The target is a RING-type domain-containing protein from Bacteroidota. Its site combines strands bearing tryptophan, leucine and methionine side chains with neighbouring loops, one of them rich in glycine. The binder is an antibody Fv.

Target sequence: MAEVRIACPKCDWEPDGKPYWSCTCGHVWNTFDTGGRCPACKKQWEWTQCVVHAGGCLAMSPHLDWYRGLDEWLEEEISKIEVIVETS

Starting design: VH: EVQLLESGGGLVQPGGSLRLSCAASGFTFSSSVMGWVRQAPGKGLEWVSSILDSNGRTYYADSVKGRFTISRDNSKNTLYLQMNSLRAEDTAVYYCAKLKIEYLSVYTDYWGQGTLVTVSS VL: DIQMTQSPSSLSASVGDRVTITCRASQYIHTFLNWYQQKPGKAPKLLIYSADTLQSGVPSRFSGSGSGTDFTLTISSLQPEDFATYYCQQVVNYPFTFGQGTKVEIK

Predicted complex (target, then binder):
Amino acid sequence: MAEVRIACPKCDWEPDGKPYWSCTCGHVWNTFDTGGRCPACKKQWEWTQCVVHAGGCLAMSPHLDWYRGLDEWLEEEISKIEVIVETS
Amino acid sequence: EVQLLESGGGLVQPGGSLRLSCAASGFTFSSSVMGWVRQAPGKGLEWVSSILDSNGRTYYADSVKGRFTISRDNSKNTLYLQMNSLRAEDTAVYYCAKLKIEYLSVYTDYWGQGTLVTVSS
Amino acid sequence: DIQMTQSPSSLSASVGDRVTITCRASQYIHTFLNWYQQKPGKAPKLLIYSADTLQSGVPSRFSGSGSGTDFTLTISSLQPEDFATYYCQQVVNYPFTFGQGTKVEIK
């Protein structure tokens, strides 16, 4: 059973729900609540820095790479949609 | 004012060991990511190692992995580099580095003056 | 590991010249690149971070540009005090590799 979890692609640090990420507009939020979009100015942040002071590392990764197991989850969800050929 | 002062360099034979120290002042050492950068004579800069502030995790260049150990003593505001199994190619000036971390921005904002390590027969 | 290649390795230029130094990454690094200046016998000094942001106190004749894999440091009007070696550094992930350096000589 595939599940998607949020973790740094480089060190596996898991965000704790706190707002660590800042936009150039000054807004600070939990980027994983919005898929990387600043809720104040709507700027999409395609890269996400790991939070070293909260127990992560310094690595910078594409935001989508943080969604661990996403490909496996998508494959599983797609297989549930397939047309079933039934025998009578 | 931020100050970083390296010590412990010197002449050592191949296979020997040396411990570098970096005395830090002017900032909150325990909440800072620290590192070492070296420069062989007449050559460029090479990142050697970093040590993180929150979990003490360490990272090393492949050229030194298994031989060098970075550590810190927050009660003494001191960064260390234990260098074992030294080779001629480890000959360099070793700089203590303080990292500045901002969102999507990491850089060395302060450097020590360096300490020379010479590995020679 | 991400390799950083600087060009040229060295150059000579006159005071007042426009100087351009390039740095190429072996992988996409967005804008996560720094430039440092090092004068002989001294520790390096940060000039530019995030590809194009000048550090406080750095003269405005220095500028940086680029993203992805190709980056440029420009000195718009070379001064005698700009005799130094310049290094780029990527900070996407460990190891935080430097370019091999570009030596600028004033002639």

Heavy- and light-chain residues carry the prefixes H: and L:, numbered sequentially along each chain; unprefixed residues belong to the target. All structures and outcomes here are computed, not measured. Each step alters the working design, the best so far, and only predicted improvements are carried forward.

The first step pairs L:Phe32Leu with L:Tyr94Val. In CDR-L1 the phenylalanine rests against Trp47 and Met60, while the CDR-L3 tyrosine grazes Leu58. Versus the working design, the pair is predicted to bind far worse. No reliable bound arrangement emerges. Losing the ring against Trp47 and Met60 is a plausible cause, but the two edits cannot be separated.

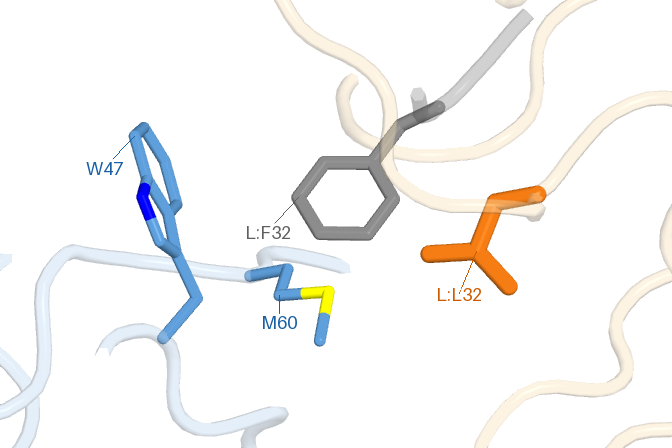
L:Phe32Leu beside Trp47 and Met60, with the old side chain gray, the new one orange and target residues blue. In every panel, a dashed line is a polar contact in that particular model; the text counts only contacts that most of the models share.

H:Asp53Ala removes a CDR-H2 hydrogen bond to His53. It is likely a wash. Alanine makes no lasting contact, but H:Leu52 reaches Leu58 and H:Asn55 bonds to the Gly56 backbone, which may compensate.

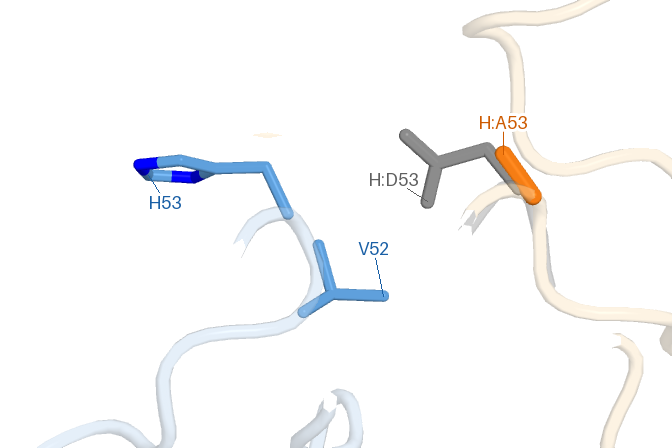
H:Asp53Ala near Val52 and His53.

H:Ser105Ile changes a CDR-H3 residue that only brushes Gln49 and Met60. The variant's predicted binding outperforms the working design, and the edit is kept. Isoleucine is just as peripheral, and H:Leu104 loses touch with Trp47, so contacts do not explain the gain. A branched side chain may steady the loop.

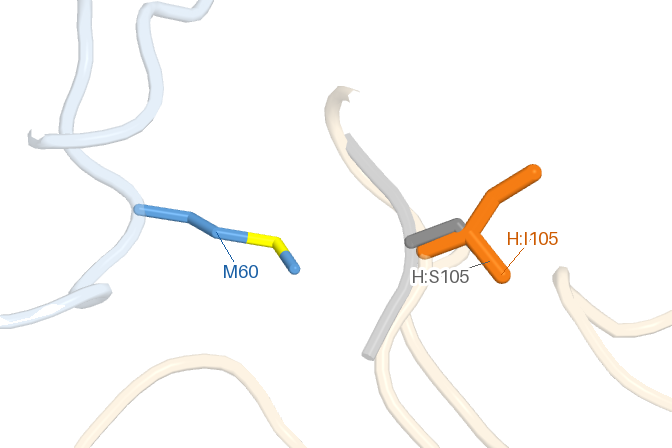
H:Ser105Ile near Met60.

H:Ser54Asn replaces a CDR-H2 serine that touches His53 and hydrogen-bonds to the backbone of Val52 and Gly55. The modelled interaction is undisturbed. Asparagine keeps the Val52 bond and takes Gly56 as its other partner, apparently an even trade.

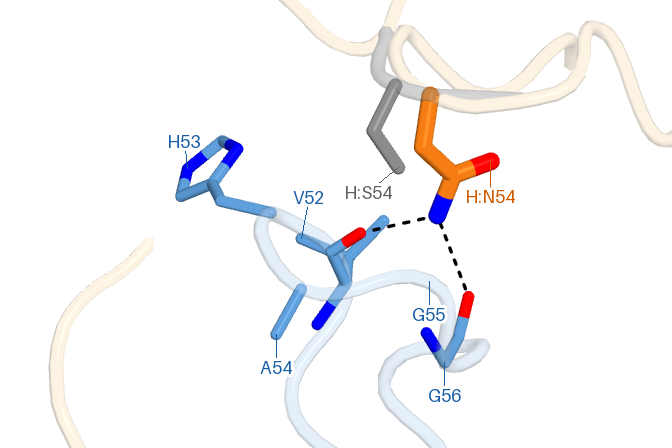
H:Ser54Asn beside the loop from Val52 to Gly56.

L:Val92Tyr alters a CDR-L3 residue whose backbone hydrogen-bonds to that of Met60. When it is introduced, predicted binding declines sharply. Tyrosine lies against Trp47, but the backbone bond disappears and L:Asn93 leaves Ala59. The bulky ring probably pushes the loop off the target strand.

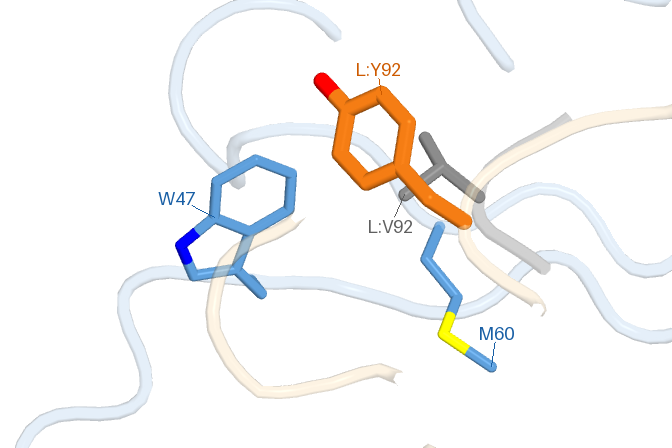
L:Val92Tyr with Trp47 and Met60.

The next step combines H:Leu104Trp and L:Val92Ile. The CDR-H3 leucine contacts Trp45, Gln49 and Met60 and bonds to Gln49 through its backbone; the valine pairs with the Met60 backbone. Versus the working design, the combination is predicted to bind worse. Isoleucine preserves that pairing and adds packing on Trp47 and Met60. Tryptophan keeps Trp45 but shifts toward Ser22 and Cys23, abandoning Gln49 and Met60, which makes it the likelier, though unproven, cause.

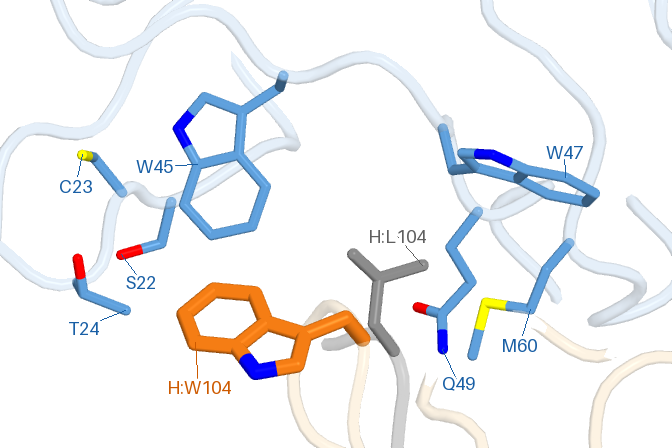
H:Leu104Trp among Ser22, Cys23, Trp45, Gln49 and Met60.

L:Tyr94Asn shrinks a residue in glancing contact with Cys57 and Leu58. It is likely an improvement, and it joins the working design. Asparagine only skims Cys57, L:Asn93 draws back from Lys10 and Ala59, and H:Tyr103 gains a hydrogen bond to the Gln49 backbone. Removing an underused ring may let the antibody settle better, though the contacts give no firm explanation.

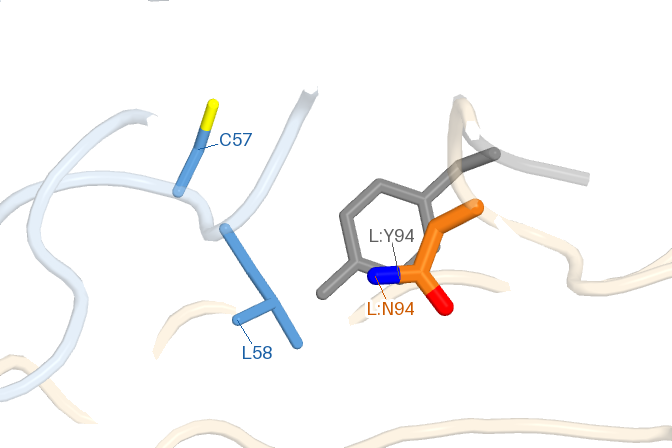
L:Tyr94Asn near Cys57 and Leu58.

H:Asn55His replaces a CDR-H2 residue bonded to the Gly55 backbone. The variant's computed binding parallels the working design. Histidine leans on Ala54 and Gly55, and H:Asp53 loses its bond to His53. Meanwhile H:Arg57 takes over the Gly55 bond and contacts Cys11 and Cys57, perhaps balancing the losses.

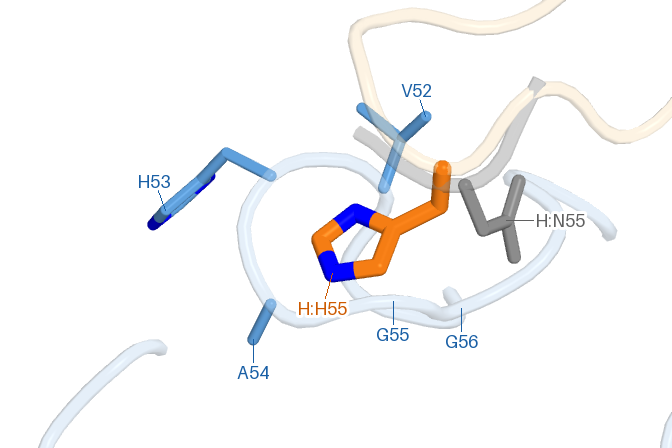
H:Asn55His beside Ala54 and Gly55.

L:Val92Lys returns to the residue paired with the Met60 backbone. This edit leaves the predicted interaction intact. Lysine retains the bond and lies along Trp47, suggesting that a flexible chain can find room here.

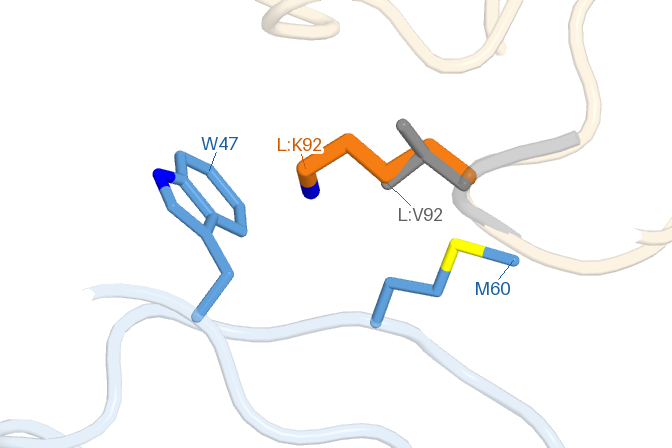
L:Val92Lys with Trp47 and Met60.

H:Ser54Val and H:Tyr103Asn come together. The serine touches His53 and bonds to the Val52 and Gly55 backbone. The CDR-H3 tyrosine packs against Trp21, Trp45 and Gln49 and bonds to the backbone of Trp47 and Gln49. When both edits are introduced, predicted binding improves, and both are kept. Valine nestles against His53 and Gly55, while asparagine exchanges the tyrosine's contacts for a hydrogen bond to the Ser22 backbone. Nearby, H:Asn55 bonds to Gly56 and the H:Glu102 backbone to Gln49. Smaller or better-placed contacts may allow a closer overall fit, but neither edit can claim the credit alone.

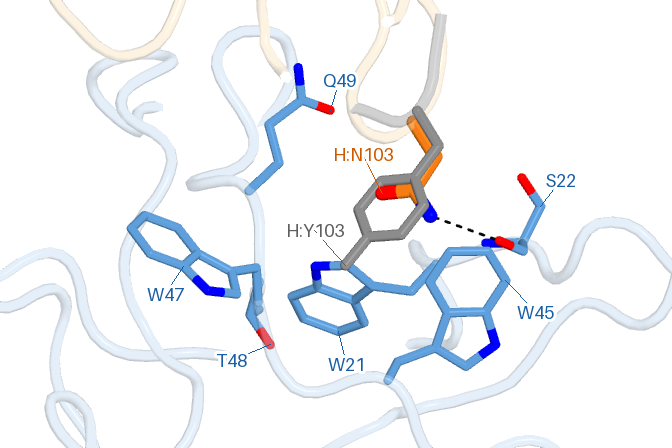
H:Tyr103Asn among Trp21, Ser22, Trp45, Trp47 and Gln49.

H:Ile105Val shortens a side chain at the fringe of Gln49 and Met60. Versus the working design, it is expected to bind equally well. Valine stays at the fringe. Both residues branch at the beta carbon, so shape or hydrophobicity may be what distinguishes them from serine.

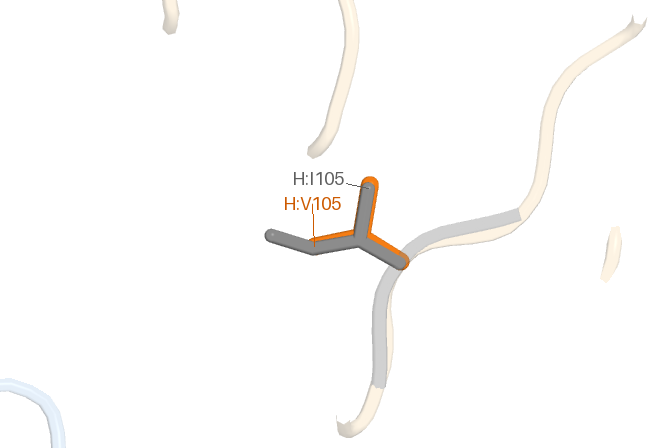
H:Ile105Val, with no target residue close enough to be drawn.

L:Val92Phe places a ring on the residue that bonds to the Met60 backbone. It is likely a setback for binding. The bond survives and the ring meets Trp47, but H:Leu104 and H:Val106 both lose Met60. As with tyrosine, a rigid aromatic group seems to gain Trp47 at the expense of the fit around Met60.

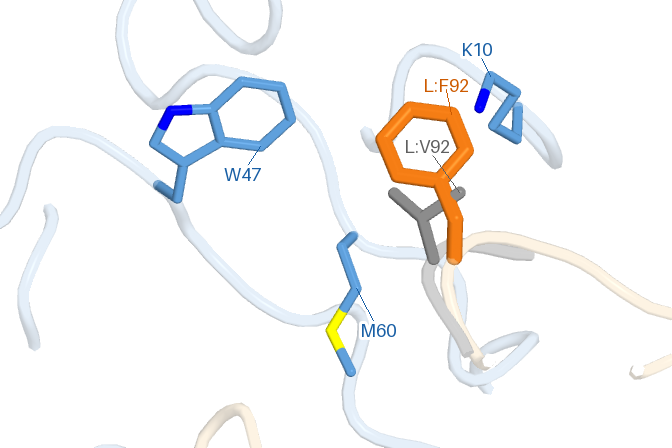
L:Val92Phe near Lys10, Trp47 and Met60.

L:His30Ala trims a CDR-L1 residue lying against Trp47. The variant's predicted binding matches the working design. Alanine still reaches Trp47, so the imidazole ring appears dispensable.

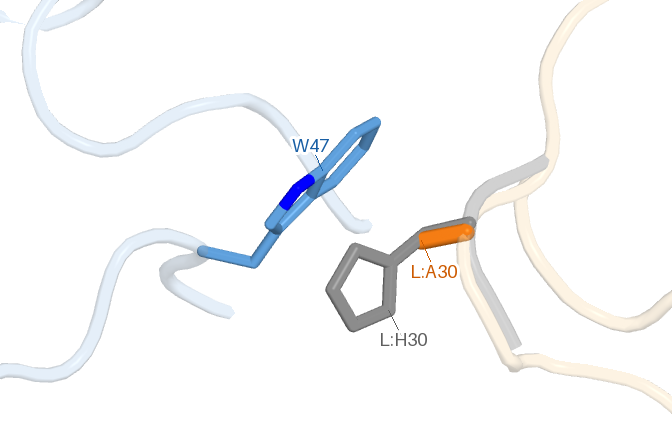
L:His30Ala beside Trp47.

H:Asn103Arg replaces the residue bonded to the Ser22 backbone. Due to this edit, the modelled interaction is undermined. Arginine lies against Ser22 and Cys23, and its backbone bonds to Gln49, but the Ser22 bond is gone. A long, charged chain may suit this spot less well than a compact amide.

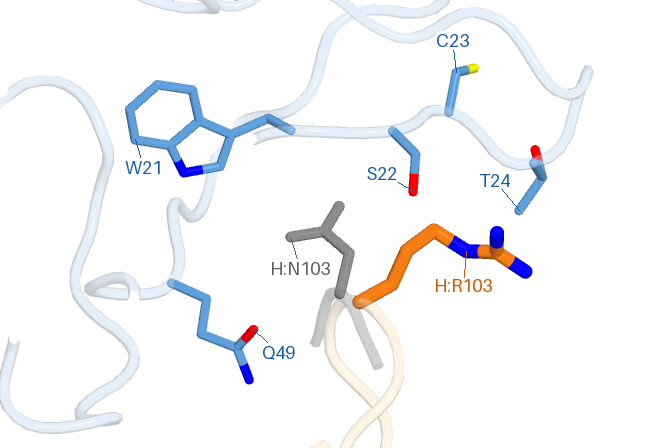
H:Asn103Arg near Ser22, Cys23 and Gln49.

H:Leu52Ile accompanies H:Asn103His. The CDR-H2 leucine covers Val52 and Cys57, and the asparagine bonds to the Ser22 backbone. When the pair is introduced, predicted binding declines. Histidine keeps that bond and adds Trp21 and Trp45, while isoleucine loses Cys57 and its neighbours lose the His53 bond and some packing on Gly55. Either a disturbed CDR-H2 or the return of a ring at H:103 could be responsible.

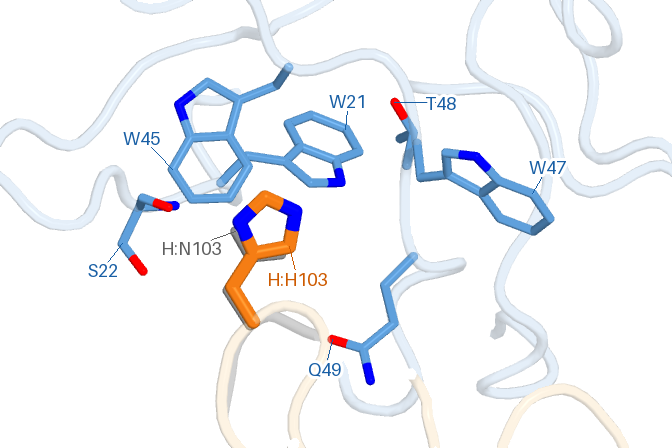
H:Asn103His with Trp21, Ser22 and Trp45.

H:Asn55Phe is paired with L:Asn93Gln. The heavy-chain asparagine bonds to the Gly55 and Gly56 backbone; the light-chain one lies at the edge of Lys10 and Ala59. Versus the working design, the pair is predicted to bind about as well. Phenylalanine rests on Gly55 without those bonds, but H:Arg57 again bonds to Gly55, and the longer glutamine bonds to Lys10. Gains and losses may cancel.

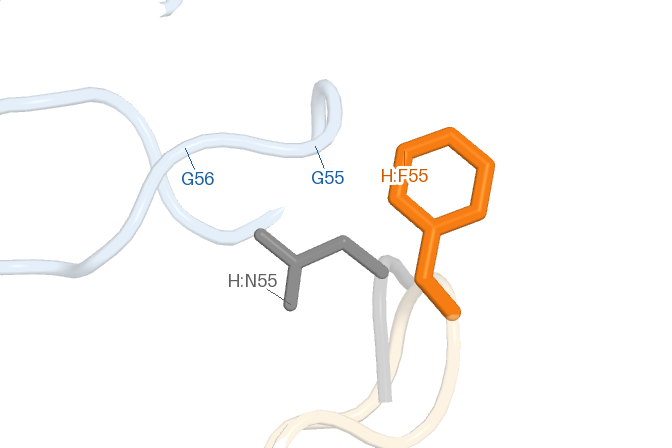
H:Asn55Phe beside Gly55 and Gly56.

H:Arg57Ser comes with H:Leu104Ile. The CDR-H2 arginine touches Cys11, and the leucine now spans Trp45, Trp47, Gln49 and Met60, with its backbone bonded to Gln49. The combination is likely a setback. Serine has no stable partner, isoleucine retains only Trp45 and Met60, and H:Val106 loses Met60. Branching nearer the backbone may fit this hydrophobic patch poorly, although the missing arginine could also matter.

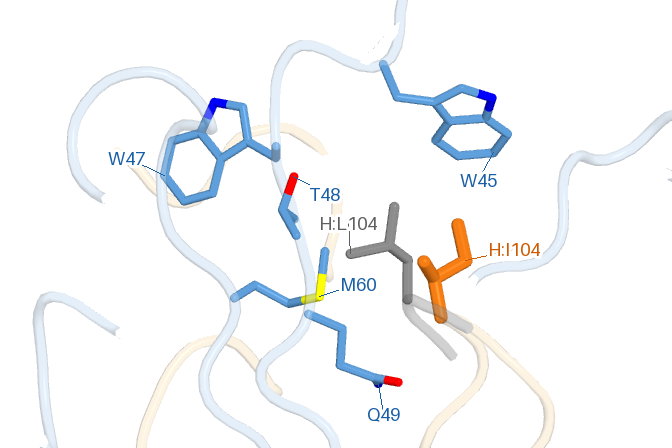
H:Leu104Ile among Trp45, Trp47, Gln49 and Met60.

H:Leu52Asn and H:Leu104Tyr replace two leucines, one against Val52 and Cys57, the other against Trp45, Trp47, Gln49 and Met60. The variant's predicted binding underperforms the working design. Asparagine holds only Val52. Tyrosine contacts Trp45, Thr48, Gln49 and Met60 and bonds to the Trp47 backbone, but the backbone bonds from H:104 and H:Glu102 to Gln49 vanish. Polarity at one position or bulk at the other could explain the decline.

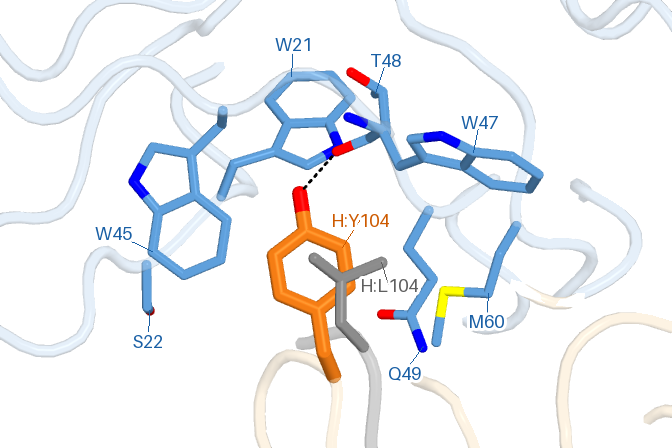
H:Leu104Tyr among Trp45, Trp47, Thr48, Gln49 and Met60.

The best design overall carries H:Ser54Val, H:Tyr103Asn, H:Ser105Ile and L:Tyr94Asn. It is predicted to bind far better than the starting design, with a confidently modelled interface.

Final design: VH: EVQLLESGGGLVQPGGSLRLSCAASGFTFSSSVMGWVRQAPGKGLEWVSSILDVNGRTYYADSVKGRFTISRDNSKNTLYLQMNSLRAEDTAVYYCAKLKIENLIVYTDYWGQGTLVTVSS VL: DIQMTQSPSSLSASVGDRVTITCRASQYIHTFLNWYQQKPGKAPKLLIYSADTLQSGVPSRFSGSGSGTDFTLTISSLQPEDFATYYCQQVVNNPFTFGQGTKVEIK

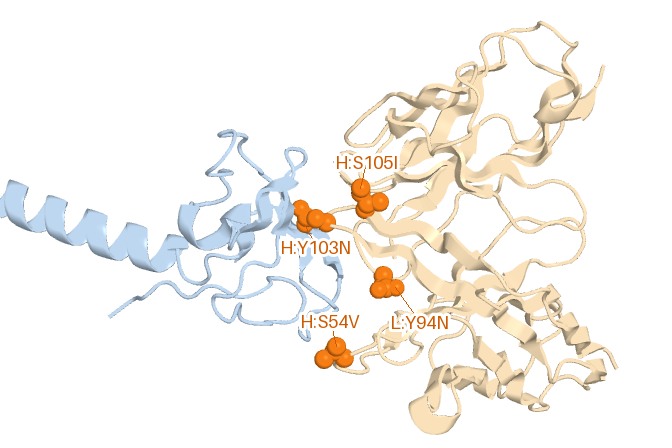
The whole final complex, with the target pale blue, the binder pale orange and side chains that differ from the start as orange spheres.

The predictions favor a binder that covers the target's hydrophobic strands while keeping its backbone close enough to hydrogen-bond. H:Leu104 spans Trp45, Trp47 and Met60; L:Phe32 meets Trp47 and Met60; H:Val106, H:Ile101 and L:Phe96 cover Leu58; and H:Leu52 lies on Val52 and Cys57. Every variant replacing H:Leu104, H:Leu52 or L:Phe32 fares worse, although each includes a second edit. Backbone bonds run from H:Glu102 and H:Leu104 to Gln49, and from L:92 to Met60.

Around this core, the models prefer valine or flexible lysine at L:92, a branched hydrophobic residue at H:105, asparagine over tyrosine at L:94, and a compact asparagine at H:103 together with valine at H:54. H:53, H:55 and L:30 appear tolerant. What they disfavor is aromatic bulk at L:92, arginine at H:103 and, less certainly, large rings at H:104, where new contacts come at the cost of the fit around Gln49 and Met60.